Side-chain swaps in a minibinder against V-FLIP

The target is V-FLIP from bovine herpesvirus 4: MVTRDVLLAIETHLNQNEKTFVMYFLLDPYIPKECKDFLPTLENLHSKRKIRYPILIELMYILQRFDLLRSIFLLDHRFVKDQITSSHWKYISPYKQLIFSIGQNIDDEDLISIKFISMNYIGKSPSKIKNYLDWVRALEKVDMVGPDNLDLFETFFKQIHRMDIVKMIKNYRTRETLQITL

The starting minibinder is: MDDDDDDDDDDELADELKASFRARLASFSKSSFSSGSGDDSSGYSFYDIFDEYMEEAMRALRERRRRRR

Here is the predicted structure of the unmutated complex.
């Protein structure tokens, strides 16, 4: 069992954005959470035996918090990479990892633009969408984006001239197709 | 300020634990994995081996830190 001091160490060192994505990765379905909910969320999952060391280590690796891999877990990130790539270490959804990676490449101007062009699909006031993850969730709720449904995302990012993000989406889709056929 | 010496001790512990993990993994690979989807409730998997390794590593780290106090 993961000890409570490890959970507290993670909470203490993660910023607000990192905490939000950790909760996004861990909750299925995702329910909107505030940063103050981080420890209660982890404690609830921990009591259900859903928090294990490999999961936390994978999360720190995805966030590129290699400093925390070393300080909390005494692990070198190259060792962790070897374990992830050579084994069936796939707790965190590839789709959610794509959502996170896109979010790391979005600036405020991009968010304003995609909120504007996606307005007809959200169905609610765009003023309630304060950040990228809120925008993703709004589209997920109406079933306009998901693991097998990324056409609309591709279109939005193409329209705002973010072909780098379009390529990220296409690479994800190619990998998922190969996993199914191989 | 002698923090460098403390870091060297942790590195030695990390190396010892990695060697132990590799030995455990080699022993496990001789036995068949269950149908290996990472399902925690139905079988013993790589996650279980790595989780046990990390429990040992974290216990050893806490013991070393306690003794230094």
């Amino acid at each position: 069992m993961v000890t409570r001091d490890v959970l507290l160490a993670i909470e203490t060192h993660l910023n607000q954005n990192e905490k939000t994505f950790v909760m996004y990765f861990l909750l299925d379905p995702y329910i909107p959470k505030e940063c103050k909910d981080f420890l209660p969320t982890l404690e609830n999952l921990h009591s259900k035996r859903k928090i294990r060391y490999p999961i936390l280590i994978e999360l720190m690796y995805i966030l590129q918090r290699f400093d925390l891999l070393r300080s909390i877990f005494l692990l070198d990130h190259r060792f962790v990479k070897d374990q992830i790539t050579s084994s069936h270490w796939k707790y965190i959804s590839p789709y959610k990892q794509l959502i996170f990676s896109i979010g790391q490449n979005i600036d405020d101007e991009d968010l304003i633009s995609i909120k504007f062009i996606s307005m007809n699909y959200i169905g609610k006031s765009p003023s309630k969408i304060k950040n990228y993850l809120d925008w993703v969730r709004a589209l997920e709720k109406v079933d306009m984006v998901g693991p097998d449904n990324l056409d609309l995302f591709e279109t939005f990012f193409k329209q705002i001239h973010r072909m780098d993000i379009v390529k990220m989406i296409k690479n994800y889709r190619t990998r998922e197709t190969l996993q199914i056929t191989l | 300020m002698d923090d460098d010496d403390d870091d060297d001790d942790d590195d030695e512990l990390a190396d010892e634990l990695k060697a132990s993990f590799r030995a455990r993994l080699a022993s496990f690979s001789k036995s068949s994995f269950s149908s290996g989807s990472g399902d925690d409730s139905s079988g013993y998997s790589f996650y279980d081996i790595f989780d046990e390794y990390m429990e040992e590593a974290m216990r050893a780290l806490r013991e070393r830190r306690r003794r230094r106090r």

Every structure and outcome here is a computer prediction, and none is confirmed by experiment.

Step 1. Binder F50 rests against target P54, I57, F79 and W89, while binder Y53 grazes L75 and F79. Do F50→H and Y53→E improve binding? Result: No, predicted binding is far worse, with no reliable placement of the binder. Polar side chains probably suit this greasy surface poorly.

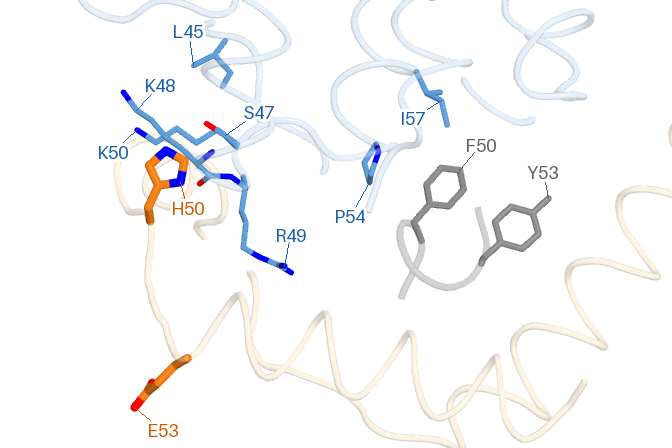
F50→H and Y53→E overlaid on the earlier pose near target P54 and I57, with old side chains gray, new ones orange and target residues blue. Each close-up shows one of several predicted models, with close polar atoms joined by dashes; some don't hold up in repeat predictions, and the text doesn't count them.

Step 2. Binder D48 forms a salt bridge with target R52, and R65 brushes target S71. Does a variant with D48→Q and R65→H outperform the current lead? Result: No, it is predicted to fall far short, and its pose is uncertain. Neutral glutamine cannot keep the charge pairing, which may contribute.

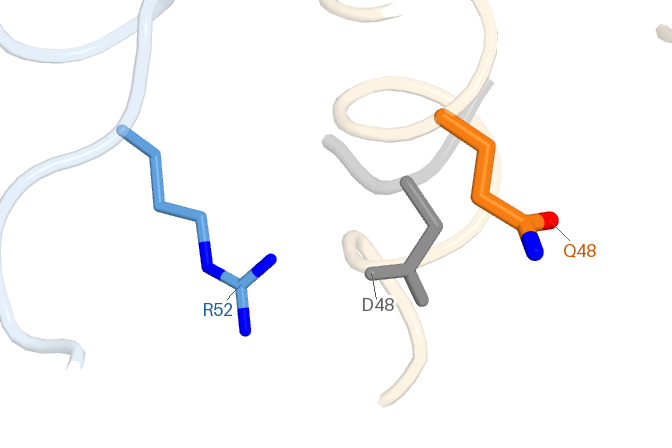
D48→Q beside target R52.

Step 3. Binder A23, A57 and R69 make no lasting target contact. What happens to binding with A23→R, A57→V and R69→Q? Result: It likely goes up, and all three swaps enter the current lead. Only V57 reaches the target, packing on L74. Binder Y53 also settles against target F79, while M58 leaves target I72. Valine's extra nonpolar bulk is a plausible cause, though it is not tested alone.

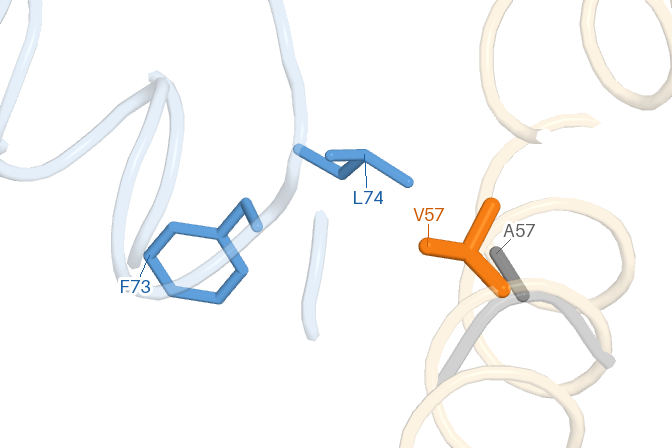
A57→V near target F73 and L74.

Step 4. Binder E55 hydrogen-bonds to the backbone of target M1 and lies against M1 and Y53; R62 skims target T3. Suppose E55→Y and R62→H are introduced: how does binding respond? Result: Predicted binding drops sharply, and no dependable pose emerges. A bulky ring may fit poorly at the target's N-terminus.

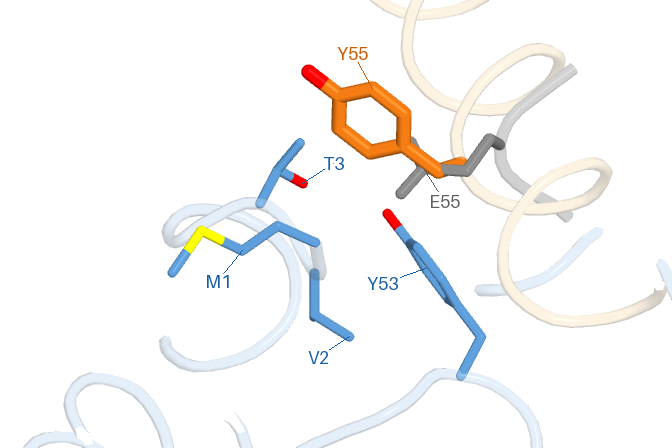
E55→Y near target M1, V2, T3 and Y53.

Step 5. Binder D51 pairs with target R52 and hydrogen-bonds to the Y53 backbone, E55 meets M1 and Y53, and L61 covers L74. Do D51→T, E55→I and L61→A strengthen binding? Result: No, it is computed to be much weaker, with the binder's position unresolved. Losing two acidic groups and a nonpolar contact together probably costs too much.

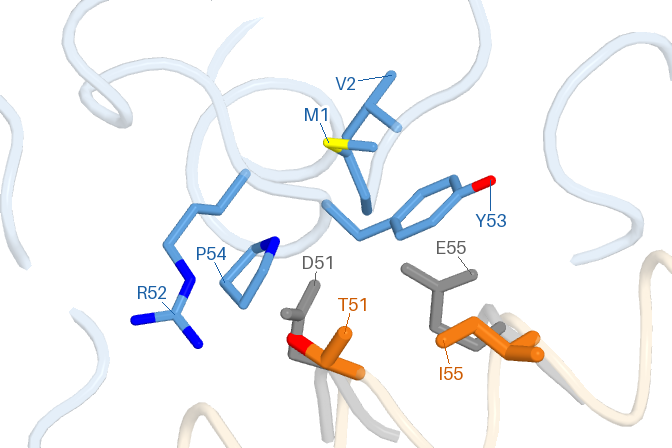
D51→T and E55→I near target M1, R52 and Y53.

Step 6. Binder A14 touches target L74, F50 sits among P54, I57, F79 and W89, and E55 meets M1 and Y53. Does a variant with A14→I, F50→Y and E55→N beat the current lead? Result: No, it is expected to do far worse, and its pose is doubtful. Crowding at 14, a buried hydroxyl at 50 or the lost charge at 55 could each matter.

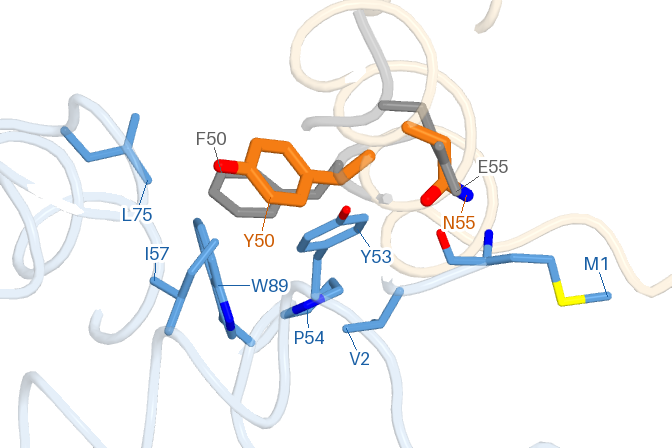
F50→Y and E55→N near target M1, P54, I57 and W89.

Step 7. Binder L13 packs on target L74. Y47 lies against target W89 and Y91 and hydrogen-bonds to the backbone of H88, W89 and K90. What do L13→E and Y47→H do to binding? Result: It likely goes down. E13 makes no stable contact, while H47 touches R52, P54 and Y91 and hydrogen-bonds to Y91. These apparently fail to repay the lost backbone bonds and packing, including binder K18 and F50 leaving target F79.

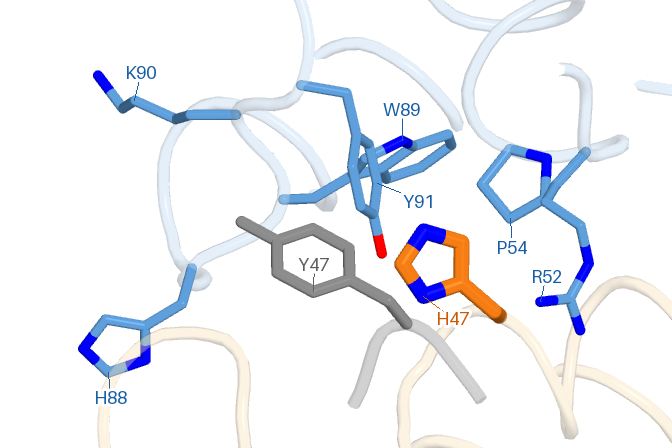
Y47→H near target R52, P54, W89 and Y91.

Step 8. Binder D51 engages target R52 and the Y53 backbone, and M54 nestles among target Y53, I57, F73 and L75. If D51→H and M54→G go in, what happens? Result: Modelled binding decreases steeply, without a trustworthy pose. Glycine could leave a cavity and loosen the helix, while histidine gives up the negative charge facing R52.

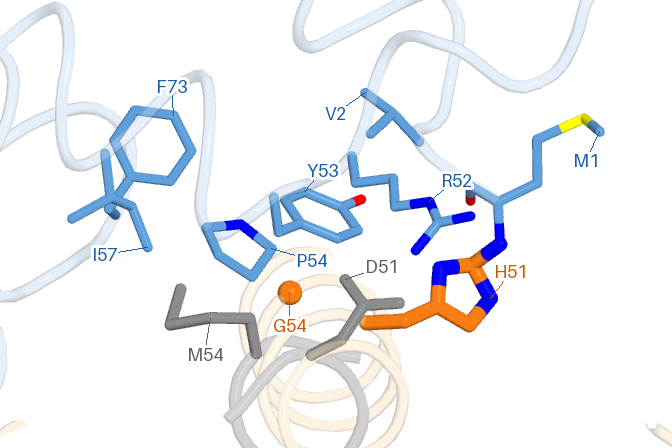
D51→H and M54→G near target R52, Y53, I57 and F73.

Step 9. Binder L13 touches target L74, D48 pairs with R52, and F50 contacts P54, I57, F79 and W89. Do L13→N, D48→N and F50→H help binding? Result: No, the prediction is far worse and gives no clear placement. Making two nonpolar contacts polar while removing a salt bridge is the likely trouble.

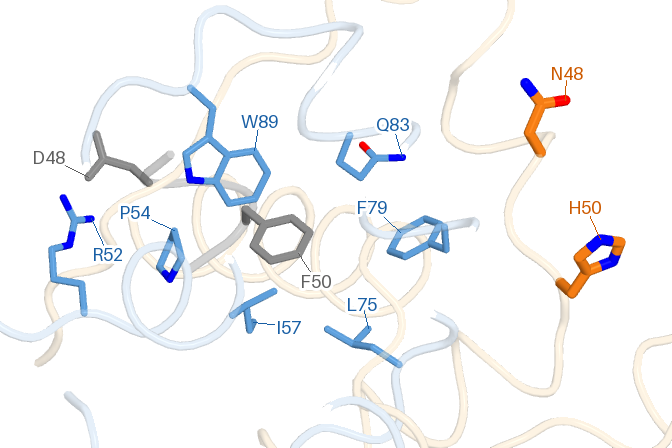
F50→H and D48→N overlaid on the earlier pose near target R52, P54, F79 and W89.

Step 10. Binder A14 meets target L74, Y47 lies along H88 to Y91, and F50 occupies the patch around P54 and I57. Does a variant with A14→M, Y47→K and F50→W outdo the current lead? Result: No, it is predicted to trail badly, with an unreliable pose. Lysine lacks a ring to lay against W89 and Y91, and the two larger residues may crowd their sites.

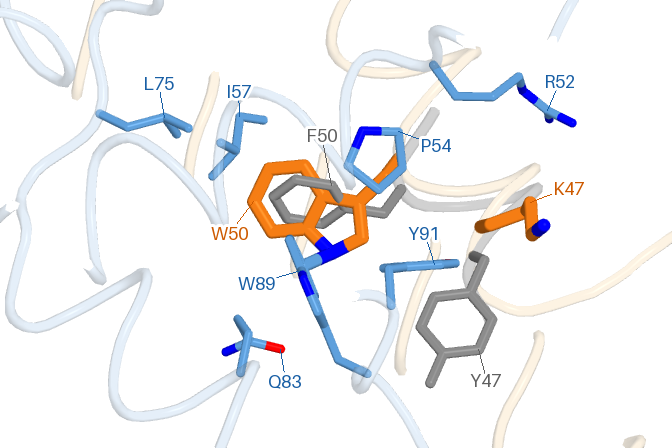
F50→W and Y47→K near target P54, I57, W89 and Y91.

Step 11. Binder K18 leans on target F79, and L61 on target L74. What becomes of binding with K18→E and L61→K? Result: It likely rises, and both swaps are carried forward. Each keeps its packing and adds hydrogen bonds to the target backbone, E18 at D76 and K61 at S71 and I72. Long side chains with polar tips seem able to do both jobs. The pose shifts, bringing binder L25 onto target Q83 and F46 onto P54, while L13 leaves L74 and D48 loses its salt bridge.

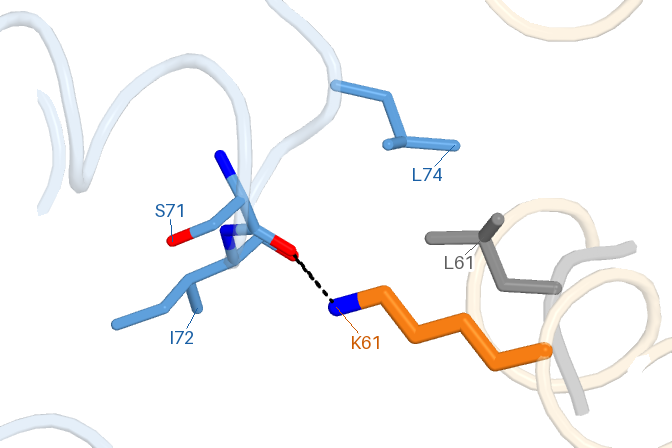
L61→K near target S71, I72 and L74.

Step 12. Binder L25 touches target Q83, and F50 contacts target Y53, P54, I57 and W89. Binder Y53 packs on L75 and hydrogen-bonds to the F73 and L74 backbone. Suppose L25→E, F50→W and Y53→W are made: what follows? Result: Predicted binding falls a long way. In a shifted pose, W50 spreads onto L75, F79 and Q83, but E25 loses contact and W53, though touching L75 and F79, lacks the backbone bonds. Extra bulk apparently cannot replace a precise fit.

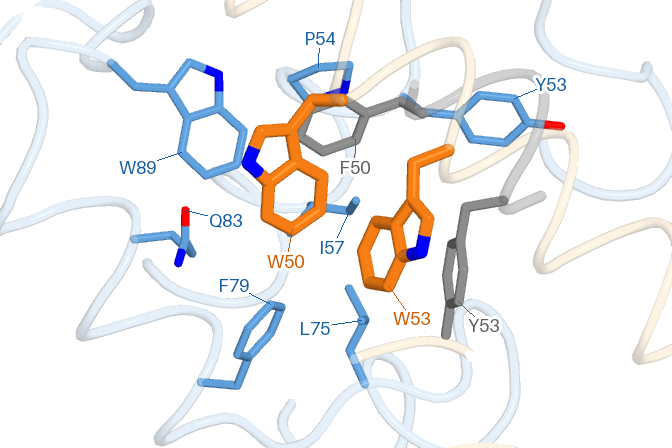
F50→W and Y53→W near target I57, L75, F79 and W89.

Step 13. Binder R22 rests on target F79, and V57 on target L74. Do R22→I and V57→E tighten binding? Result: No, it is modelled as far weaker, and the pose is in doubt. A charge pressed against L74 may be costly, and isoleucine may lack arginine's reach.

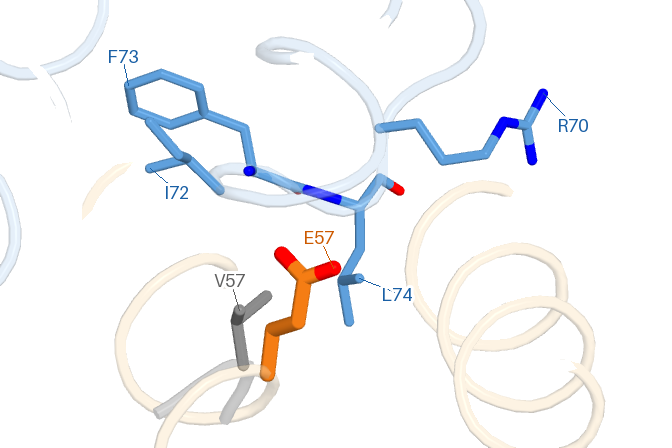
V57→E overlaid on the earlier pose near target F73 and L74.

Step 14. Binder E18 contacts target F79 and the D76 backbone, L25 touches Q83, and F50 covers Y53, P54, I57 and W89. Does a variant with E18→K, L25→M and F50→A surpass the current lead? Result: No, it is expected to lag far behind, with no credible pose. Lysine at 18 is tolerated in earlier leads, so the hole left by alanine is a likelier suspect.

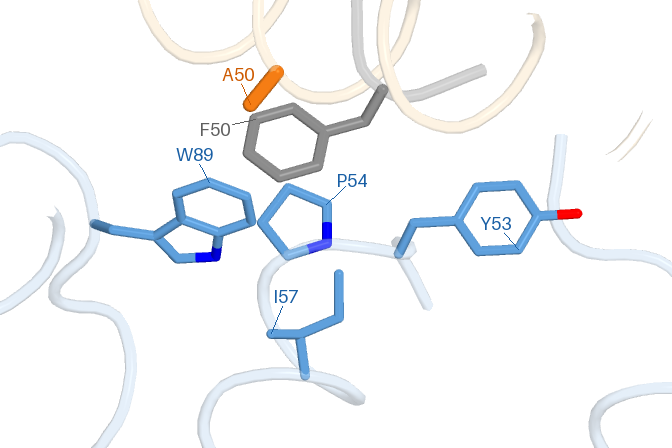
F50→A near target Y53, P54, I57 and W89.

Step 15. Binder F46 packs on target P54 and W89, while binder Y53 touches L75 and bonds to the F73 and L74 backbone. Where does binding go with F46→L and Y53→E? Result: It likely goes far down. Neither new residue holds a contact, and as the pose shifts, F50 slips off target Y53 and I57. The two rings probably help seat the helix.

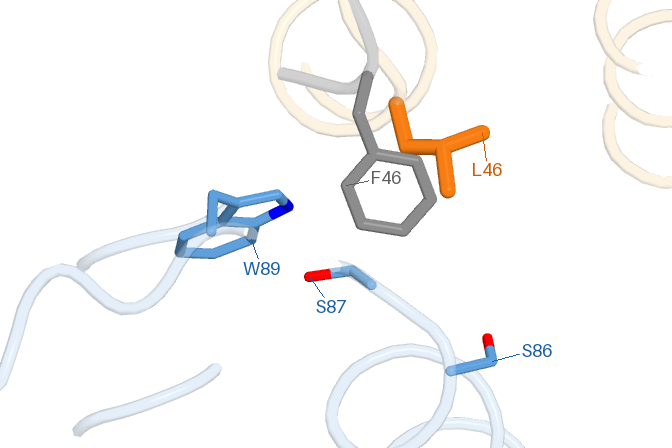
F46→L near target S86, S87 and W89, with the old binder overlaid on the new pose.

Step 16. Binder D10 and S32 have no persistent target contact in the current lead. If D10→F and S32→V are introduced, what happens? Result: Predicted binding increases, and both swaps are kept. F10 packs on target L74, binder D15 gains a salt bridge with target R70, and V32 stays out of contact. More nonpolar cover for L74 may explain the gain.

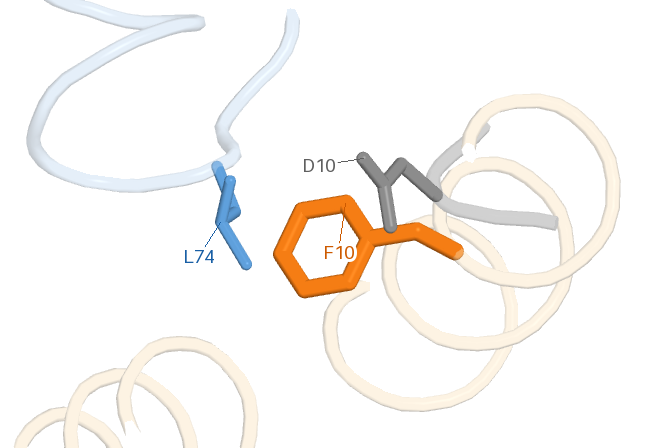
D10→F beside target L74.

Step 17. Binder A26, S31 and Y44 make no regular contact with the target. Do A26→D, S31→E and Y44→E improve binding? Result: No, predicted binding stays about the same, so the current lead stands. Loop residue E44 forms a salt bridge with target R52, D26 grazes Q83, and E31 finds no partner. The new charge pair may add little because binder D51 already engages R52.

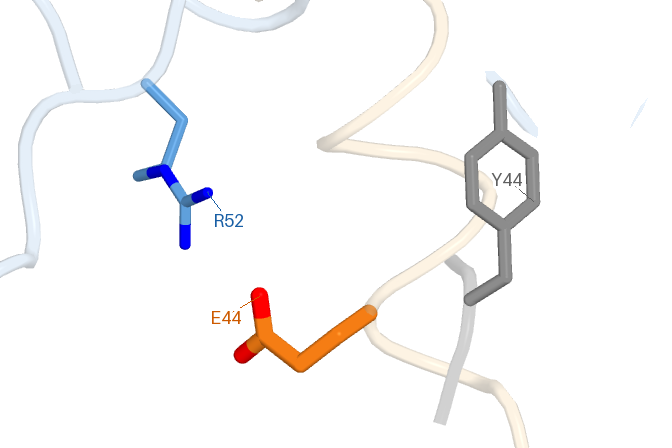
Y44→E near target R52, with the old binder overlaid on the new pose.

The best design comes from step 16 and carries D10→F, K18→E, A23→R, S32→V, A57→V, L61→K and R69→Q. It is predicted to bind far better than the start, with a confidently modelled interface.

Its sequence is: MDDDDDDDDFDELADELEASFRRRLASFSKSVFSSGSGDDSSGYSFYDIFDEYMEEVMRAKRERRRRRQ

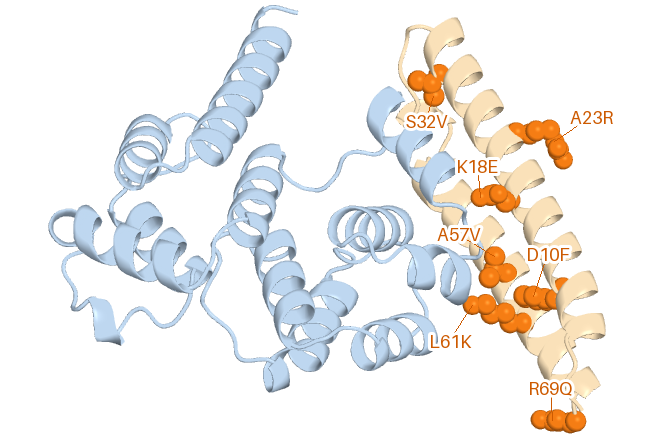
The final complex, with the target pale blue, the binder pale orange and side chains that differ from the start as orange spheres.

What does this target want? Since every step combines swaps, preferences at single positions remain inferences. The predictions favor aromatic binder residues F46, Y47 and F50 over the target's P54, I57, W89 and Y91 surface, with M54 against target Y53 and F73. They also favor nonpolar cover for target L74, from binder F10, A14 and V57, and for L75 and F79, from F21. Alongside, binder R22 rests on F79 and L25 on Q83.

The favored polar groups have definite partners. Binder E18, Y53 and K61 each combine packing with hydrogen bonds to the target backbone between S71 and D76, while D51 and D15 pair with target R52 and R70.

The predictions argue against replacing binder F50, since every variant with a smaller, larger or more polar residue there fares far worse. They also discourage giving up Y47, Y53, D51 or E55, hollowing out position 54, or putting an acid at 57. Extra acidic residues at the interface's edge bring no clear predicted gain.